The target is an archaeal orotidine 5'-phosphate decarboxylase.

Target sequence: MRKENRLILALDETECEKAVNIAQKVNKYVDAIKINYPLVLSSGLEIVRRISTLNDVICDFKVADIPNTNRLIAEHAFSMGAKGLIVHAFTGSDSLQACIEVAKKYDASVYVVVEMSHPGALEFIQERTDDFAKLAVKCGAQGVIAPATRPERIAHIRKLVGELQILSPGVGVQGGCAKEAVANGADYVIVGRSIYTAKEPDEIACKLIHEIKEGLKERT

Starting minibinder sequence: MVKYKIKIPYGNSDNLEIAVEAKNEEEAKEKLKEDFQKLFSGDGDVEVKDVIIDLEKKYLIIIVEYEDGIKYKLRIELNDDNIAKRGSARLKEI

In silico complex, binder last:
Amino acid sequence: MRKENRLILALDETECEKAVNIAQKVNKYVDAIKINYPLVLSSGLEIVRRISTLNDVICDFKVADIPNTNRLIAEHAFSMGAKGLIVHAFTGSDSLQACIEVAKKYDASVYVVVEMSHPGALEFIQERTDDFAKLAVKCGAQGVIAPATRPERIAHIRKLVGELQILSPGVGVQGGCAKEAVANGADYVIVGRSIYTAKEPDEIACKLIHEIKEGLKERT
Amino acid sequence: MVKYKIKIPYGNSDNLEIAVEAKNEEEAKEKLKEDFQKLFSGDGDVEVKDVIIDLEKKYLIIIVEYEDGIKYKLRIELNDDNIAKRGSARLKEI
């Protein structure tokens, strides 16, 4: 995945042609476009191929099945042109490894969910974050998903995952969140509603790129 | 002066410390709501409406409201050292 602007669009617009138009408007500002089930279920999997002609696509399918099923899911996503796949760790090493093996076949990347930012995450997922991060490293994933909502958590995950990519969702409309995420070790910031619901999505993307550049300066 | 200091397990053995110092209970509650909101802010459509800590009965309750108006109660048990017991978090619609 390119690392020019360190910005990823989470494109959860459910109207197919509107989604493509938004992708076109922000294309030069983002390094990838993340597609989830809301868009795929409303438009069909072919939307992955359509958007992949514009930019690199990450399929945020949060894949969480047994190894054989995970292979089938990964094959469909990557054969449609996806360059990344988001996968859960809680299903264990064999399920995660199945996705990573298919990703290697397509010269693509697997990103492992290690933290989430909704209240229910405290019931099961958040207590296992370190195990998920370590499993991602051990299985040879290319990166992890860690929310930007507490920047000190990004710094903690960085220590656990070493050189793996950190992709950080959870950047709200409030300024400075992207800057702090990058300053604490995120390689990319994932932004959704702030961009795709905006009247001028390219202007929002441009502002976020400036915040990201400021965050990179604070690393030194 | 009112002080709250609790720890929530984040990862296997790591703990997130939440510490608040305030002149009264009302100010402490607002500071607690702000701190807990940071756990859930960002791309989530969730607002922390209330935080209740009972250090004598050893529990923490967080009331959250989603954008659609649905509310949940998150209850977490504390041990004698005011560290959240692993596996004790329960989310219930109210």
């Amino acid at each position: 995945m390119r690392k020019e602007n360190r910005l990823i669009l989470a494109l959860d617009e459910t109207e197919c042609e509107k989604a493509v138009n938004i992708a076109q408007k922000v294309n030069k500002y983002v390094d990838a476009i993340k597609i989830n089930y809301p868009l795929v279920l409303s438009s069909g999997l072919e939307i992955v191929r359509r958007i992949s002609t514009l930019n690199d696509v990450i399929c945020d399918f949060k894949v969480a099945d047994i190894p054989n099923t995970n292979r089938l899911i990964a094959e469909h996503a990557f054969s449609m042109g996806a360059k990344g796949l988001i996968v859960h760790a809680f299903t264990g090493s064999d399920s995660l490894q199945a996705c990573i093996e298919v990703a290697k076949k397509y010269d693509a990347s697997v990103y492992v969910v290690v933290e989430m930012s909704h209240p229910g995450a405290l019931e099961f997922i958040q207590e296992r974050t370190d195990d998920f991060a370590k499993l991602a490293v051990k299985c040879g994933a290319q990166g992890v998903i860690a929310p930007a909502t507490r920047p000190e958590r990004i710094a903690h995950i960085r220590k656990l995952v070493g050189e793996l990519q950190i992709l950080s969702p959870g950047v709200g409309v409030q300024g400075g969140c992207a800057k702090e995420a990058v300053a604490n070790g995120a390689d990319y910031v994932i932004v959704g509603r702030s961009i795709y619901t905006a009247k001028e999505p390219d202007e929002i993307a441009c502002k976020l790129i400036h915040e990201i550049k400021e965050g990179l300066k604070e690393r030194t | 002066m009112v002080k709250y200091k609790i720890k929530i397990p984040y990862g296997n053995s790591d703990n997130l410390e939440i510490a608040v110092e305030a002149k009264n209970e009302e100010e402490a509650k607002e500071k607690l709501k702000e701190d807990f909101q940071k756990l859930f802010s960002g791309d989530g459509d969730v607002e922390v409406k209330d935080v209740i800590i009972d250090l004598e009965k050893k529990y923490l309750i967080i009331i959250v409201e989603y954008e659609d108006g649905i509310k949940y109660k998150l209850r977490i048990e504390l041990n004698d050292d005011n560290i959240a017991k692993r596996g004790s978090a329960r989310l219930k619609e109210i």

Structures and binding changes alike come from a prediction model's assessment of each variant's interface, not from measurement.

Problem: The binder's loop residue Asn12 touches target Asp130 and hydrogen-bonds to Asp131, while its helix residue Lys38 lies against target Arg150. What follows from Asn12 to Val with Lys38 to Arg?

Solution: The pair is predicted to be neutral and is not kept. Val12 loses the hydrogen bonds and Arg38 puts positive charge beside target Arg150, suggesting that neither original contact is essential.

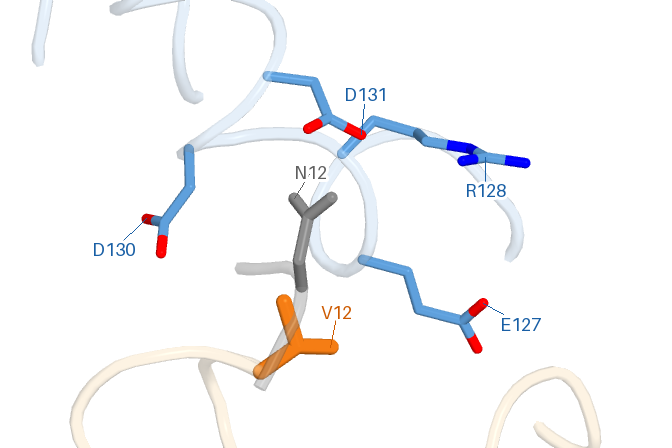
Asn12 to Val near target Asp130 and Asp131, with the old side chain gray, the new one orange and target residues blue. Only one of the repeated predictions is pictured each time, with dashes for its possible hydrogen bonds; the text counts only contacts that most of the models share.

Problem: On the binder's strands, Ile8 grazes target Leu122, and Leu91 meets target Glu123 through packing and a backbone hydrogen bond. How do Ile8 to Gly and Leu91 to Glu fare?

Solution: Predicted affinity is lower, and the binder cannot be placed reliably. Glycine may loosen its strand, or glutamate may repel target Glu123; this round cannot separate the two.

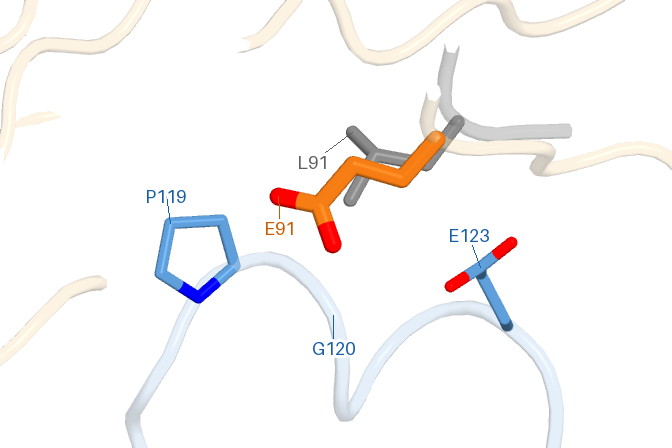
Leu91 to Glu near target Pro119, Gly120 and Glu123.

Problem: In the binder's loops, Asn12 hydrogen-bonds to target Asp131 and Glu67 forms a salt bridge with target Arg193. What if both become Tyr?

Solution: Predicted affinity is about the same, so the starting design stays. Tyr12 still hydrogen-bonds to target Asp131, while Tyr67 makes no lasting contact, so the salt bridge appears dispensable.

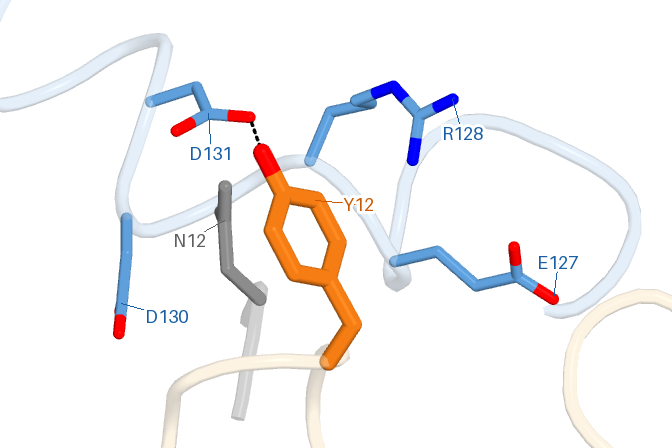
Asn12 to Tyr near target Asp130 and Asp131.

Problem: Binder strand residues Pro9 and Tyr66 respectively skim target Glu127 and rest on target Pro119, while helix residue Leu39 leans on target Arg150. What do Pro9 to Asp, Leu39 to Gly and Tyr66 to Arg do?

Solution: The calculation is indifferent, and none is retained. Asp9 and Arg66 find no steady partner, but Gly39 hydrogen-bonds through its backbone to target Thr149, perhaps offsetting lost packing.

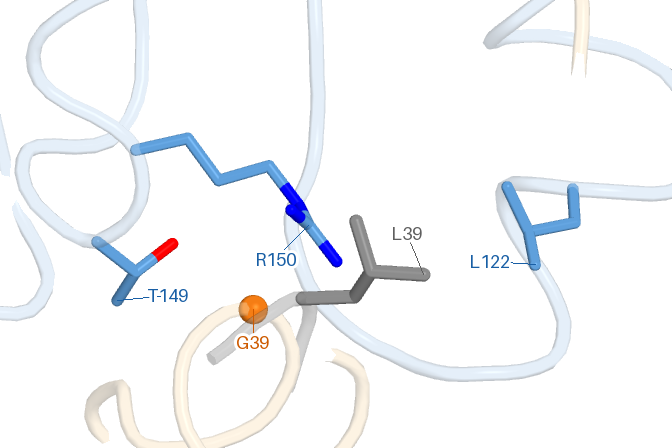
Leu39 to Gly near target Leu122, Thr149 and Arg150.

Problem: Binder loop residue Asp45 only brushes target Arg193. What is the effect of Asp45 to Gln?

Solution: It is predicted to strengthen binding, giving the best design so far. Gln45 touches target Arg193 just as lightly, so the contacts do not explain the gain.

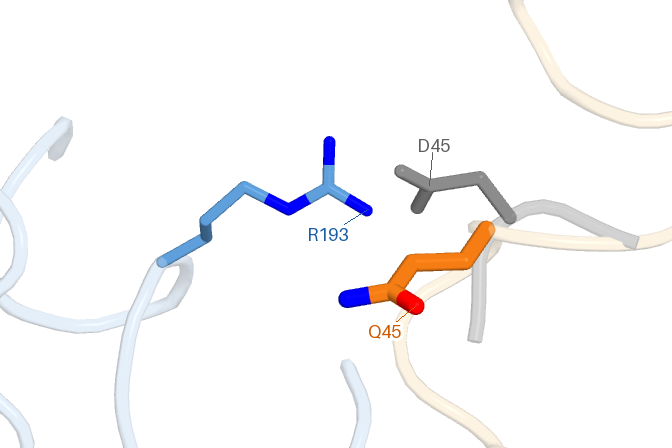
Asp45 to Gln near target Arg193.

Problem: Leu91, on the binder's last strand, sits against target Glu123. How does Leu91 to Phe compare?

Solution: The calculation disfavors it. Phe91 keeps that contact and also reaches target Pro119 and Gly120, but other binder residues lose contacts with target Arg150 and His156. The bulkier ring may shift the binder at a cost elsewhere.

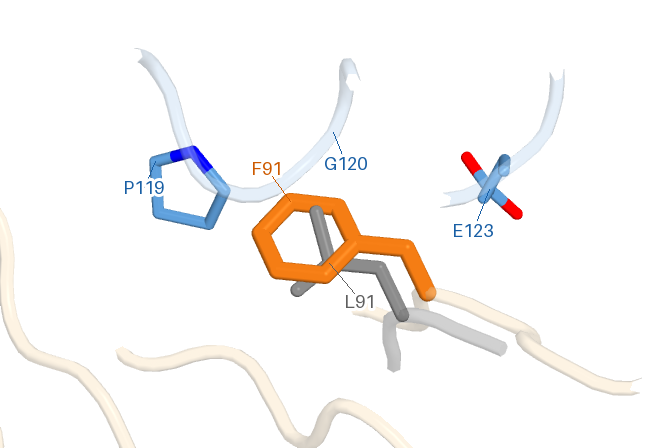
Leu91 to Phe near target Pro119, Gly120 and Glu123.

Problem: The binder's helix residue Phe40 covers target His118, Pro119 and Leu122; its loop Ser13 and strand Ile18 graze target Asp130 and Arg150, respectively. What about Ser13 to Gly, Ile18 to Met and Phe40 to Met?

Solution: The set is predicted to be neutral and is dropped. Met40 holds only target Pro119, Gly13 loses contact and Met18 remains marginal. New contacts elsewhere, with target Thr129 and Leu122, may compensate.

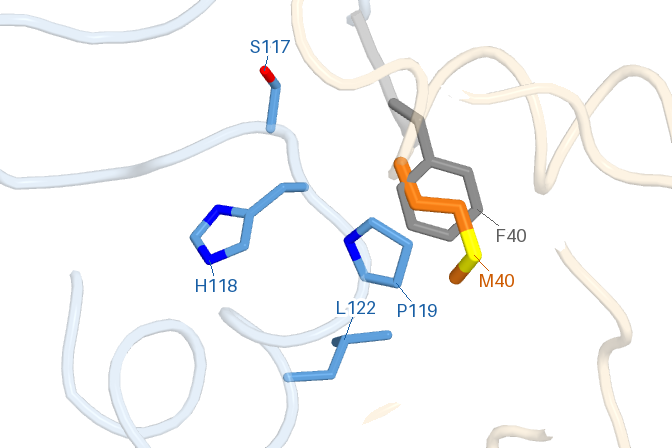
Phe40 to Met near target His118, Pro119 and Leu122.

Problem: Binder Asn12 hydrogen-bonds to target Asp131, Gln45 brushes target Arg193, and strand residue Ile61 has no stable target contact. What comes of Asn12 to Leu, Gln45 to Glu and Ile61 to Glu?

Solution: The variant is inferior by the score. Leu12 trades the hydrogen bond for packing against target Arg128 and Asp131, and neither glutamate gains a partner. Charge at binder position 61 might disturb the fold, though the cause is not isolated.

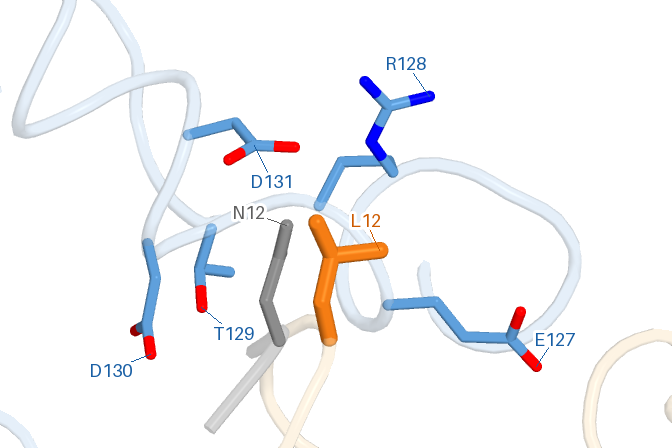
Asn12 to Leu near target Arg128 and Asp131.

Problem: On the binder's first strand, Ile6 has no regular target partner, while Tyr10 nestles among target Glu115, Leu122, Gln126 and Arg153, hydrogen-bonding to Gln126. How do Ile6 to Val and Tyr10 to Phe fare?

Solution: Predicted affinity is higher, and both carry forward. Phe10 gives up the hydrogen bond and lies against target Leu122, Gln126, Arg150 and Arg153; Val6 remains uninvolved. A nonpolar ring may suit the carbon portions of those side chains, although Val6 could contribute indirectly.

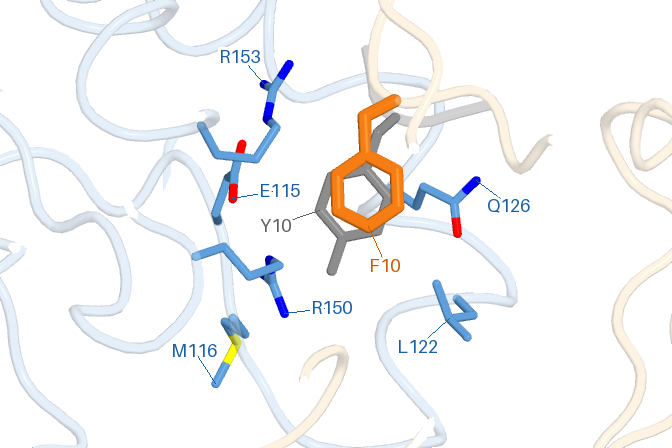
Tyr10 to Phe near target Leu122, Gln126, Arg150 and Arg153.

Problem: Glu21, on the binder's second strand, makes no lasting target contact. What does Glu21 to Lys do?

Solution: It is predicted to be deleterious. Lys21 is equally detached, and contacts with target Arg150 and Glu127 even appear elsewhere, leaving the result unexplained.

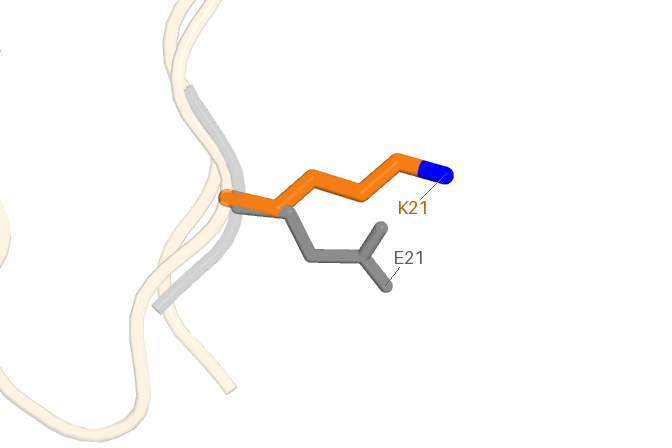
Glu21 to Lys, with no target residue near enough to draw.

Problem: Binder Asn12 now makes a backbone hydrogen bond to target Asp130. What happens with Asn12 to Asp?

Solution: Predicted affinity hardly moves, so Asn12 stays. Asp12 keeps that bond and forms a salt bridge with target Lys134, a benefit possibly cancelled by repulsion from target Asp130 and Asp131.

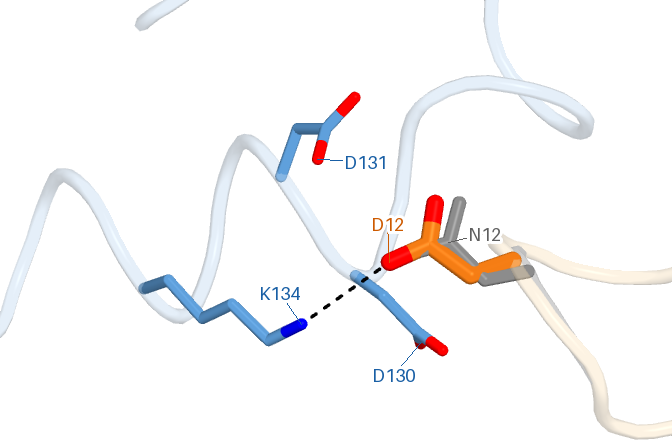
Asn12 to Asp near target Asp130, Asp131 and Lys134.

Problem: Binder loop residue Arg86 lightly touches target Glu127. How does Arg86 to Lys compare?

Solution: It is about level by the score and is not adopted. Lys86 settles against target Glu127, while binder Asn12 loses its backbone hydrogen bond. Preserving the positive charge may explain why little changes.

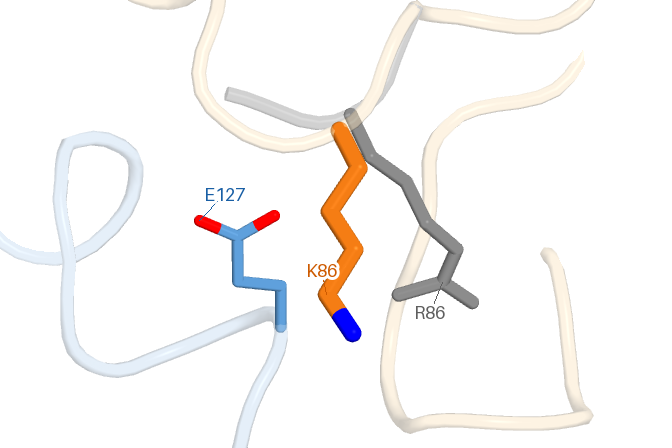
Arg86 to Lys near target Glu127.

Problem: Binder Phe10 sits among target Leu122, Gln126, Arg150 and Arg153, while loop residues Ser41 and Asp43 make backbone hydrogen bonds to target Ser117 and Arg193, respectively. What follows from Phe10 to Glu, Ser41 to Asn and Asp43 to Asn?

Solution: Together they are predicted to weaken binding. Glu10 pairs with target Arg150 and hydrogen-bonds to Gln126, but loses much of the ring's packing and approaches negatively charged target Glu115. Both asparagines make only glancing contacts. Any of these losses could outweigh the new bonds.

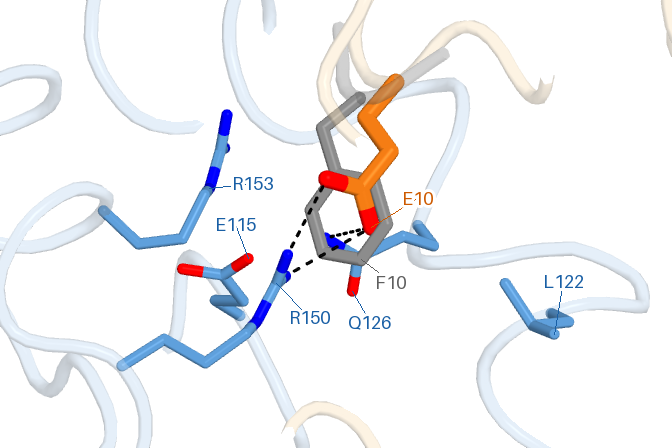
Phe10 to Glu near target Glu115, Gln126 and Arg150.

Problem: Binder Asn12 and Leu39 make backbone hydrogen bonds to target Asp130 and Arg150, respectively; loop residue Asn79 has no steady target partner. What of Asn12 to Asp, Leu39 to Phe and Asn79 to Asp?

Solution: The calculation favors the trio, making this the best design so far. Phe39 rests against target Leu122 and Arg150, with backbone hydrogen bonds to Thr149 and Arg150. Asp12 again pairs with target Lys134, and Asp79 stays unengaged. Since Asp12 alone is neutral, the added ring is a plausible cause, though untested by itself.

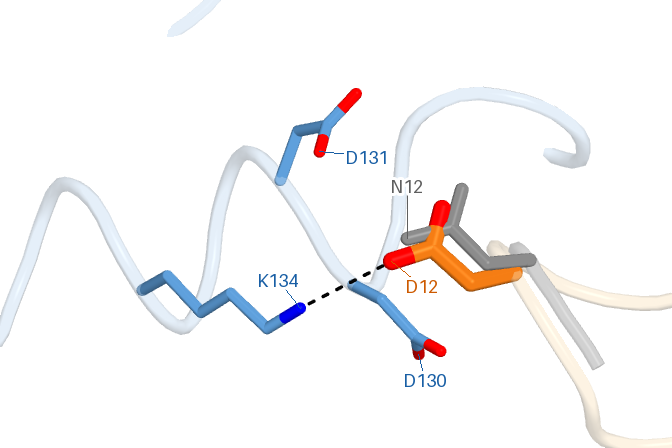
Asn12 to Asp beside target Asp130, Asp131 and Lys134.

Problem: Binder strand residue Tyr66 now skims target His118 and Pro119, and loop residue Ala89 fits against target Leu122 and Glu123. What do Tyr66 to Lys and Ala89 to Glu do?

Solution: Predicted affinity is far lower, and no dependable bound arrangement emerges. Glutamate may crowd the site and repel target Glu123. Arginine at binder position 66 is tolerated in an earlier combination, which casts more suspicion on Glu89 without clearing Lys66.

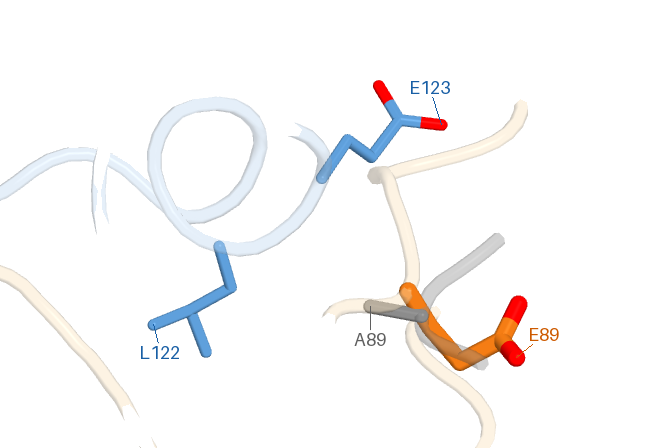
Ala89 to Glu near target Leu122 and Glu123, with the variant overlaid on the earlier design's pose.

Problem: Binder Gln45 still just brushes target Arg193. What does Gln45 to Glu do alone?

Solution: It is predicted to be neutral, so Gln45 remains. Binder Glu45 and Asp43 both form salt bridges with target Arg193, while Ala89 loses its packing against target Glu123. That loss, or the cost of shedding water from charged groups, may cancel the attraction.

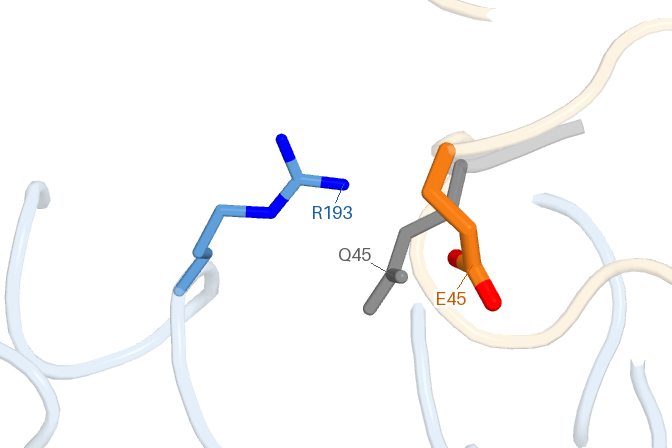
Gln45 to Glu near target Arg193.

The best design overall carries Ile6 to Val, Tyr10 to Phe, Asn12 to Asp, Leu39 to Phe, Asp45 to Gln and Asn79 to Asp. Its predicted affinity is far higher than the starting design's, and its interface is modelled with confidence.

Final sequence: MVKYKVKIPFGDSDNLEIAVEAKNEEEAKEKLKEDFQKFFSGDGQVEVKDVIIDLEKKYLIIIVEYEDGIKYKLRIELDDDNIAKRGSARLKEI

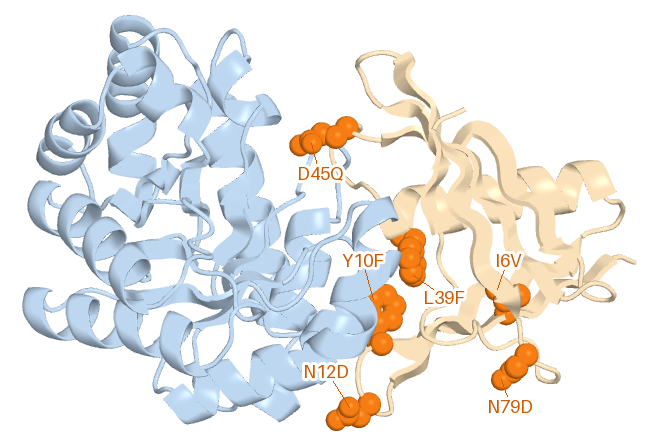
The final complex, with the target pale blue, the binder pale orange and side chains that differ from the start as orange spheres.

The predictions favor a binder that lays nonpolar side chains over target Pro119, Leu122, Arg150 and Arg153. Binder Phe10 and Phe39 supply much of this packing, though each arrives alongside other substitutions. Binder Leu16, Phe40, Val46 and Val64 extend it, with methionine tolerated at 40 in one combination. Around this patch, binder Asp14 pairs with target Arg153, and the binder's backbone hydrogen-bonds to target residues including Ser117, Glu123, Gln126 and Thr149.

Glutamine is favored over aspartate at binder position 45, with glutamate about equal to glutamine, and position 12 accepts varied side chains. Extra salt bridges to target Lys134 or Arg193 bring no predicted gain by themselves. Near target Glu123, the predictions favor keeping binder Ala89 small and Leu91 aliphatic. They disfavor Phe91 and Lys21 individually, along with the tested combinations that place glutamate at binder positions 10, 61, 89 or 91.